A phenylalanine on a helix lined with arginines is the landmark of this site on a DNA topoisomerase (ATP-hydrolyzing) from Modestobacter sp. Leaf380. The binder is a nanobody, and both chains are numbered sequentially, with no antibody scheme. All structures and binding effects here are computed, and none has been measured.

Target, possibly a single domain: MVFPETEDDRSSTRRRVRQSAPSTMISPMTTPAKTRRRLEQRVYFLSALAQAGDHRAAVLGIVERSADRAAAVTGLRAQFGWEDLQARAVLSQQLEAWAQDRRADVATDLADARAALADLG

Starting nanobody: QVQLVESGGGLVQAGGSLRLSCAASGRTSILNDMGWFRQAPGKEREFVAVVDGFGFLTDYAHSVKGRFTISRDNAKNTVYLQMNSLKPEDTAVYYCAVEGFSKGGLRWEYWGQGTQVTVSS

Co-folded model of the target and the binder:
């Protein structure tokens, strides 16, 4: 017989305490703190992707003049003030991500994530 | 709409390993977080692991930390769960999920049908 443990391995059980009523199977809930962190992470990446999409020539120029990926990361961070993971996210995109519909998707997702953060208060 | 297909479940002895895969199809954003959840008989569905849209940031339930590793391959639109040092209490149906926006918030919007993992002692 195993109870849902609330010990150290179950520190996240507060997130799961009543995260789903017995009849709610399709939409597991997380704590507000974890939801905020995940939205902040989404805004963190999307803001860099949106900025890169608005400055495609500058991004391309830095990459073209860089000897390797490490140099490109350094150059992008210097130019845009991005953190390491933001610069790496920009570099990991395929070129098709700069198409008009894909850039519009990034802008929409960013706006949605920001609105959701504001609603959390 | 998004369709998720899990695979890789099965029967394994305690201490063994399994790797689950979840292939996503349909209209997905590379930026959506993807995660794994599990549900044992008679218990509520619980969070297992999550990875961000770029594969850079992960989080785990305390009960699996150090034993399970989530990763993703965006070229294949697939998320993986490597499960090592399996215990009988890991026995459950494992579900893949994609996080999206609904009703003004971030939630686990799309779910697969699940894959059974059974760990015998």

## Phe54 to Leu

The binder's Phe54, in CDR2, rests against target Phe45, Leu49 and Ala89. How does Phe54 to Leu rate for predicted binding? Very harmful, most likely. No reliable pose emerges, suggesting that leucine's greasiness cannot replace a broad ring here.

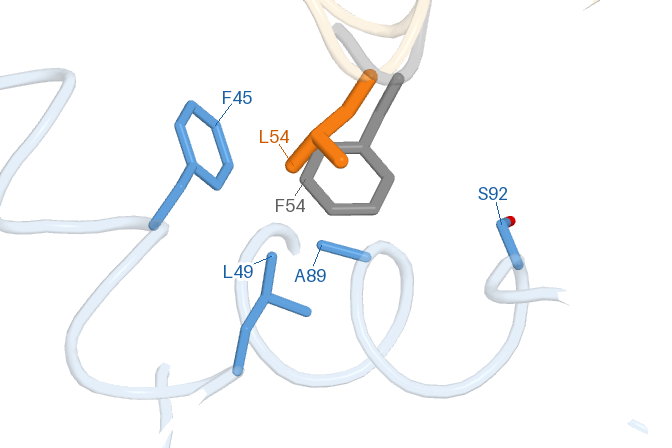
Phe54 to Leu, with the old side chain gray, the new one orange, and target Phe45, Leu49 and Ala89 blue. The close-ups each come from a single predicted structure, whose polar contacts are dashed; only those that persist from model to model count as bonds in the text.

## Phe56 to Lys

Nearby, binder Phe56 lies against target Phe45, Leu85, Arg88 and Ala89. Does Phe56 to Lys weaken predicted binding? Yes, greatly. The model cannot place the binder confidently, plausibly because a positive charge suits neither this oily patch nor Arg88.

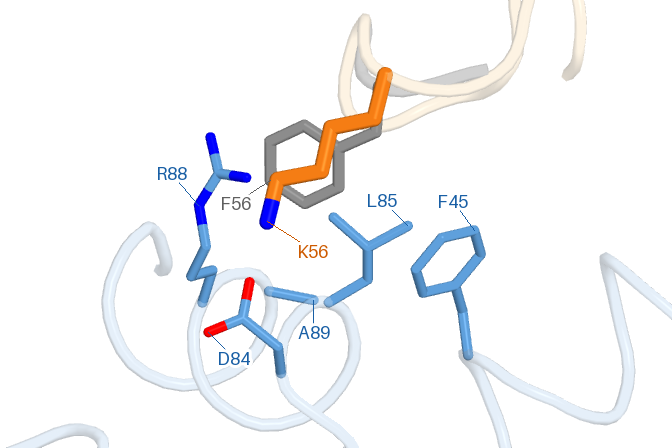
Phe56 to Lys, laid onto the earlier pose, near target Phe45, Leu85 and Arg88.

## Arg107 to Gln

The binder's Arg107, in CDR3, has no lasting target contact. Is predicted binding enhanced by Arg107 to Gln? No, it is essentially unaltered. The pose shifts, but glutamine finds no partner either, so the charge seems dispensable. The starting design stays.

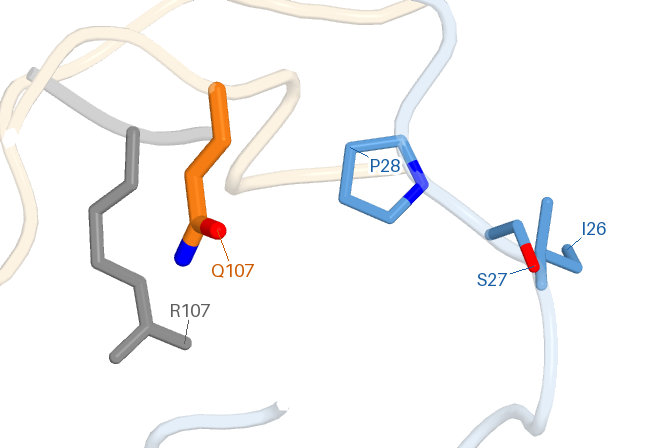
Arg107 to Gln near target Ile26, Ser27 and Pro28.

## Arg107 to Tyr

Would Arg107 to Tyr, at that same unengaged position, change predicted binding? No, hardly at all. Tyrosine reaches target Met25, while binder Phe101 loses target Leu39 and Ala116. Gain and loss may cancel, and the edit is set aside.

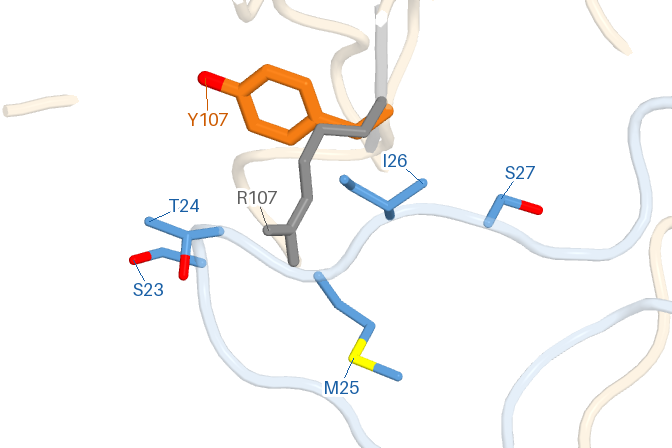
Arg107 to Tyr near target Thr24, Met25 and Ile26.

## Phe101 to Tyr

In CDR3, binder Phe101 touches target Leu39, Asp112, Ala113 and Ala116. How does Phe101 to Tyr rate for predicted binding? Harmful, most likely. Tyrosine trades Ala116 for Arg42, and the binder's framework picks up target Met25. The added hydroxyl may be awkward to accommodate between the helices.

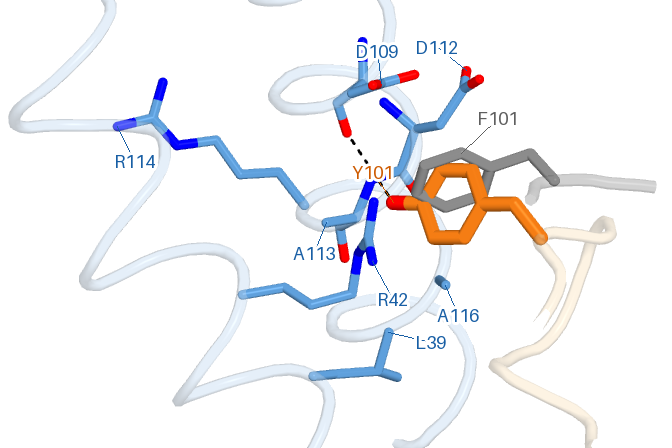
Phe101 to Tyr among target Leu39, Arg42, Asp112 and Ala113.

## Leu31 to Thr

The binder's Leu31, in CDR1, touches target Leu46 and Leu49 and makes a backbone hydrogen bond with Arg42. Does Leu31 to Thr weaken predicted binding? No, it strengthens it, and the edit is kept.

Threonine gives up only Leu49. As the pose shifts, binder Arg27 gains a salt bridge and hydrogen bond to target Asp101, and binder Ile30 meets target Gln93. A shorter side chain may let the loop settle better.

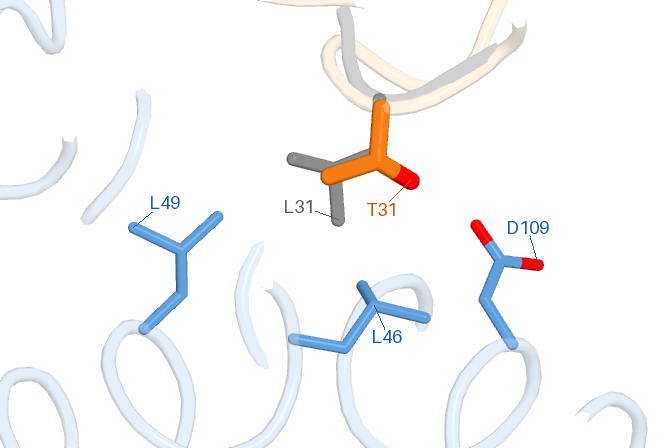
Leu31 to Thr near target Leu46, Leu49 and Asp109, with the old binder laid onto the new pose.

## Trp108 to Phe

In the best design so far, CDR3's Trp108 leans on target Met25 and Arg38. Is predicted binding enhanced by Trp108 to Phe? No, it is diminished. Phenylalanine keeps Arg38 and swaps Met25 for Met29, while salt bridges to target Asp101 and Arg42 disappear elsewhere. The larger ring may help position the binder.

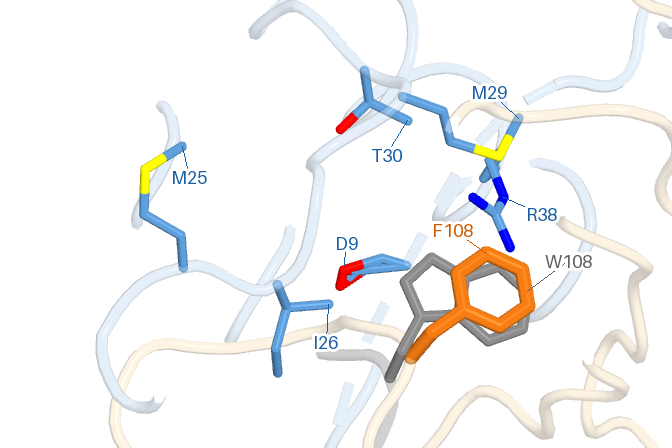
Trp108 to Phe near target Met25, Met29 and Arg38.

## Phe101 to Val

Binder Phe101 now touches target Leu39, Asp112 and Ala113. Would Phe101 to Val change predicted binding? Yes, it becomes stronger, and valine joins Thr31 in the best design so far.

Valine keeps those neighbors and adds Arg42, although CDR1 loses target Asp101 and Gln93. Tyrosine touched the same residues and fared worse, so contacts alone do not explain the gain. A compact, nonpolar side chain may simply fit better.

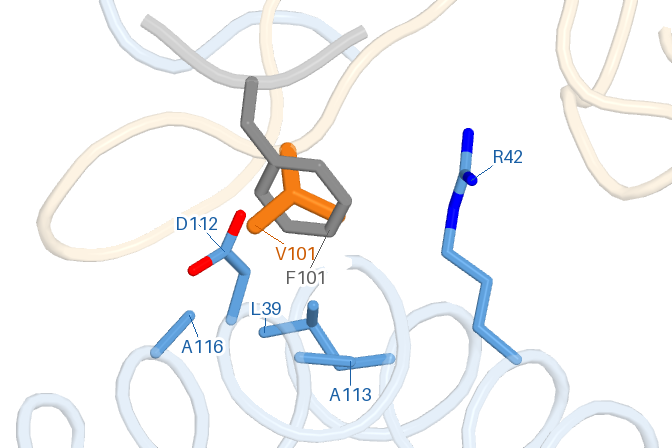
Phe101 to Val among target Leu39, Arg42 and Ala113, with the old binder laid onto the new pose.

## Phe54 to Leu, in a new background

Binder Phe54 still sits against target Phe45, Leu49 and Ala89. With Thr31 and Val101 present, how does Phe54 to Leu rate for predicted binding? Harmful, most likely, though less drastically than before. Leucine holds Phe45 and Leu49 but misses Ala89, apparently covering too little of the patch. A new hydrogen bond from binder Thr31 to target Asp109 does not compensate.

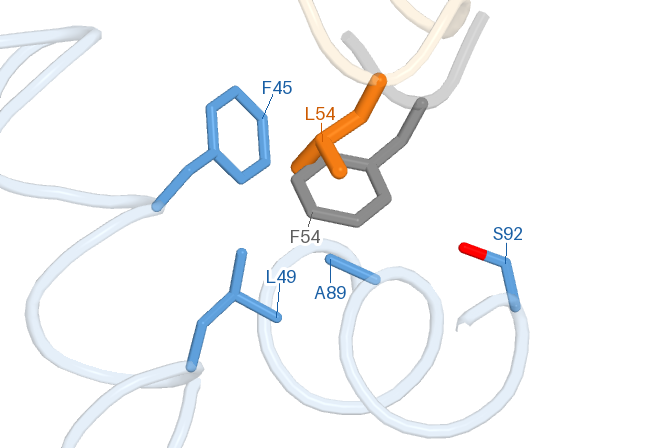
Phe54 to Leu beside target Phe45, Leu49 and Ala89.

## Phe54 to Gly

Does Phe54 to Gly, removing the side chain that meets those three residues, weaken predicted binding? Yes, plainly. Glycine makes no stable contact, though CDR1 gains polar links to target Asp109 and Arg42. Together with leucine, this points to a need for the ring's broad surface.

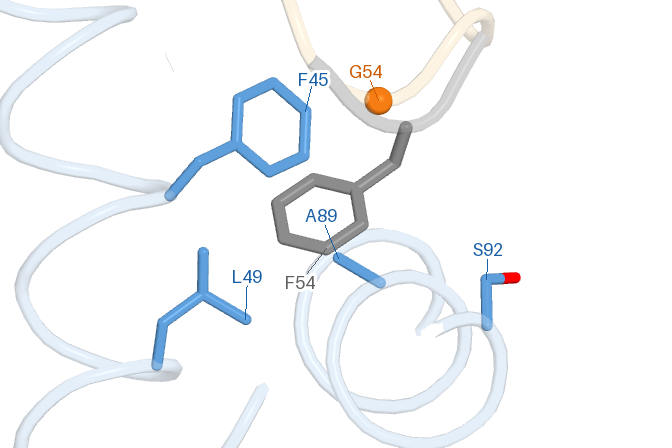
Phe54 to Gly beside target Phe45, Leu49 and Ala89.

## Asp33 to Glu

The binder's Asp33, in CDR1, forms a salt bridge with target Arg38. Is predicted binding enhanced by Asp33 to Glu? No, it is essentially unaltered, so aspartate stays. Glutamate keeps the bridge and adds a hydrogen bond to target Gln41. Either length of acid seems to serve.

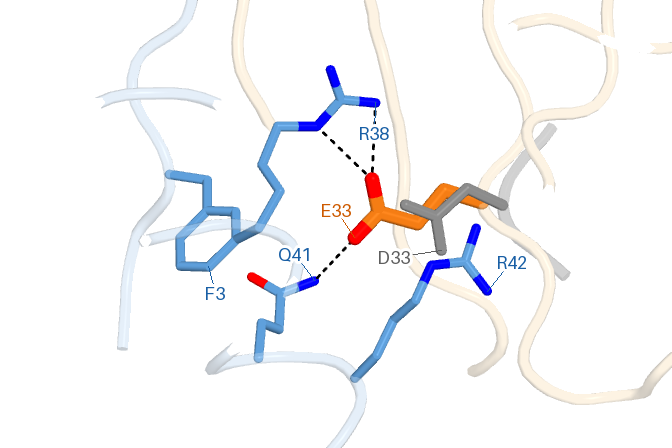
Asp33 to Glu near target Arg38, Gln41 and Arg42.

## Phe56 to Glu

Binder Phe56 still contacts target Phe45, Leu85, Arg88 and Ala89. Would Phe56 to Glu change predicted binding? Yes, it becomes far weaker, with no dependable pose. An acid could in principle pair with Arg88, but losing the nonpolar packing probably costs much more.

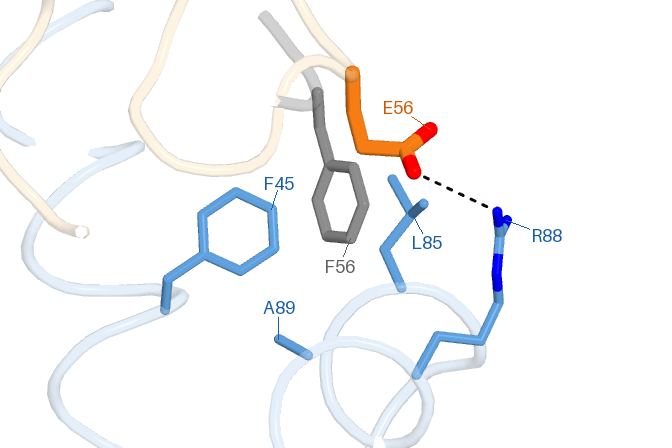
Phe56 to Glu near target Phe45, Leu85 and Arg88.

## Asp59 to Pro

The binder's Asp59, in CDR2, initially paired with target Lys34 and Arg37, but has no consistent partner in the best design so far. How does Asp59 to Pro rate for predicted binding? Very harmful, most likely.

Proline finds no partner either, while binder Leu57 loses target Phe45 and binder Val101 loses target Ala113. Rigid and lacking a backbone NH, proline may distort the strand that supports CDR2.

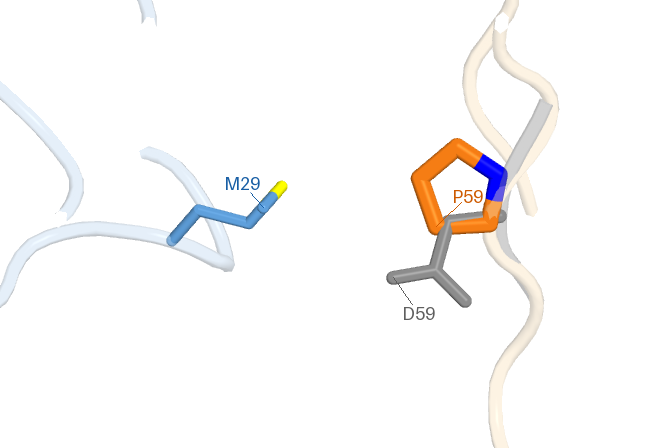
Asp59 to Pro near target Met29, with the old binder laid onto the new pose.

## Phe56 to Asp

Does Phe56 to Asp, replacing the binder's ring against target Phe45, Leu85, Arg88 and Ala89, weaken predicted binding? Yes, severely. Again the model finds no convincing pose. With lysine and both acids faring alike, the likely problem is exchanging a hydrophobic ring for a charge of either sign.

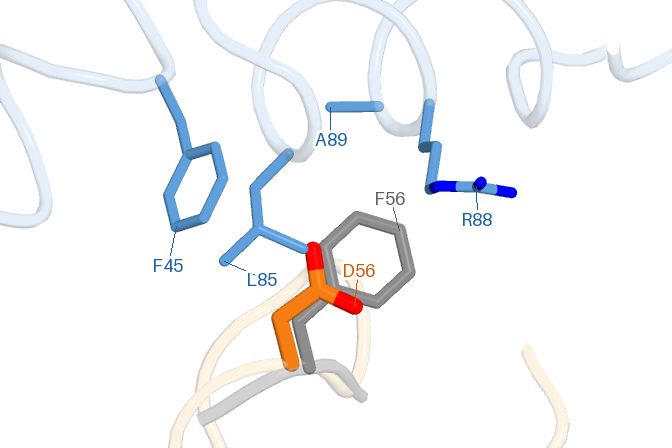
Phe56 to Asp, laid onto the earlier pose, near target Phe45, Leu85 and Arg88.

## Leu106 to Ala

In CDR3, binder Leu106 nestles against target Thr35, Arg38 and Leu39. Is predicted binding enhanced by Leu106 to Ala? No, it is sharply diminished. Alanine holds no contact and the binder adopts a different pose, suggesting that leucine anchors the loop to this helix.

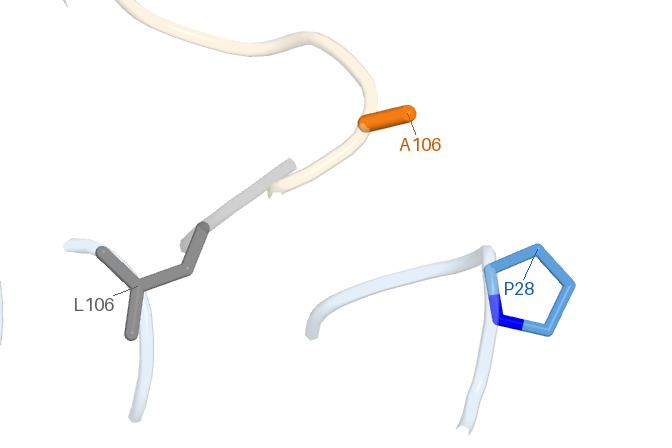
Leu106 to Ala near target Pro28, with the old binder laid onto the new pose.

## Ile30 to Glu

The binder's Ile30, in CDR1, only grazes target Leu49. Would Ile30 to Glu change predicted binding? Yes, it becomes stronger, and the edit is kept.

Glutamate lies against target Gln93 and hydrogen-bonds to the backbone of Gln94. Binder Arg27 and Asp33 regain salt bridges to target Asp101 and Arg42, respectively, while binder Val101 loses target Leu39. This polar edge seems better suited to a hydrogen-bond acceptor than to a hydrocarbon.

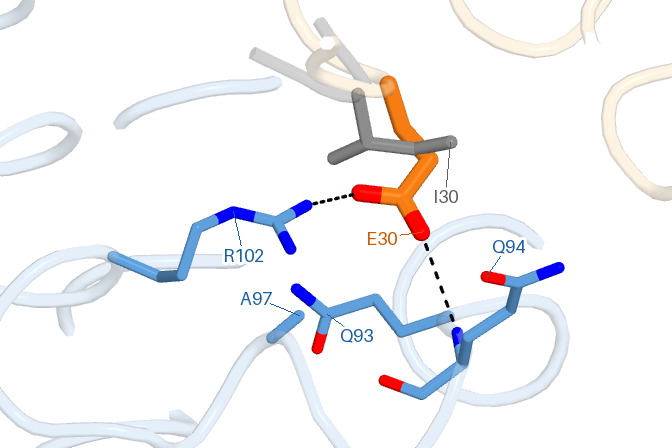
Ile30 to Glu near target Gln93, Gln94 and Arg102, with the old binder laid onto the new pose.

## What the target asks of a binder

The best design overall carries Leu31 to Thr, Phe101 to Val and Ile30 to Glu. Its interface is confidently modeled, and its predicted binding is far better than that of the start.

Final nanobody: QVQLVESGGGLVQAGGSLRLSCAASGRTSETNDMGWFRQAPGKEREFVAVVDGFGFLTDYAHSVKGRFTISRDNAKNTVYLQMNSLKPEDTAVYYCAVEGVSKGGLRWEYWGQGTQVTVSS

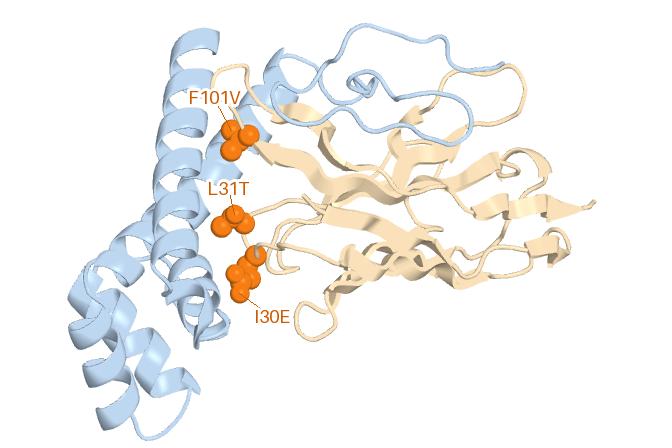
The final complex, with the target pale blue, the binder pale orange and the changed side chains as orange spheres.

The predictions favor phenylalanines at binder positions 54 and 56, covering the hydrophobic patch around target Phe45. In CDR3 they favor leucine at 106 and tryptophan at 108 near target Arg38, and a compact valine at 101 against target Ala113.

Around this core, the modeled interface pairs binder Asp33 and Glu99 with target Arg38 and Arg42, and binder Arg27 with target Asp101 and Asp105, although only position 33 is varied among these. In CDR1, the predictions prefer threonine at 31 and glutamate at 30, the latter reaching the target's Gln94 backbone. Binder position 107 tolerates both replacements tried.

The models argue against a charge at binder position 56, smaller side chains at 54, 106 or 108, tyrosine at 101 and proline at 59.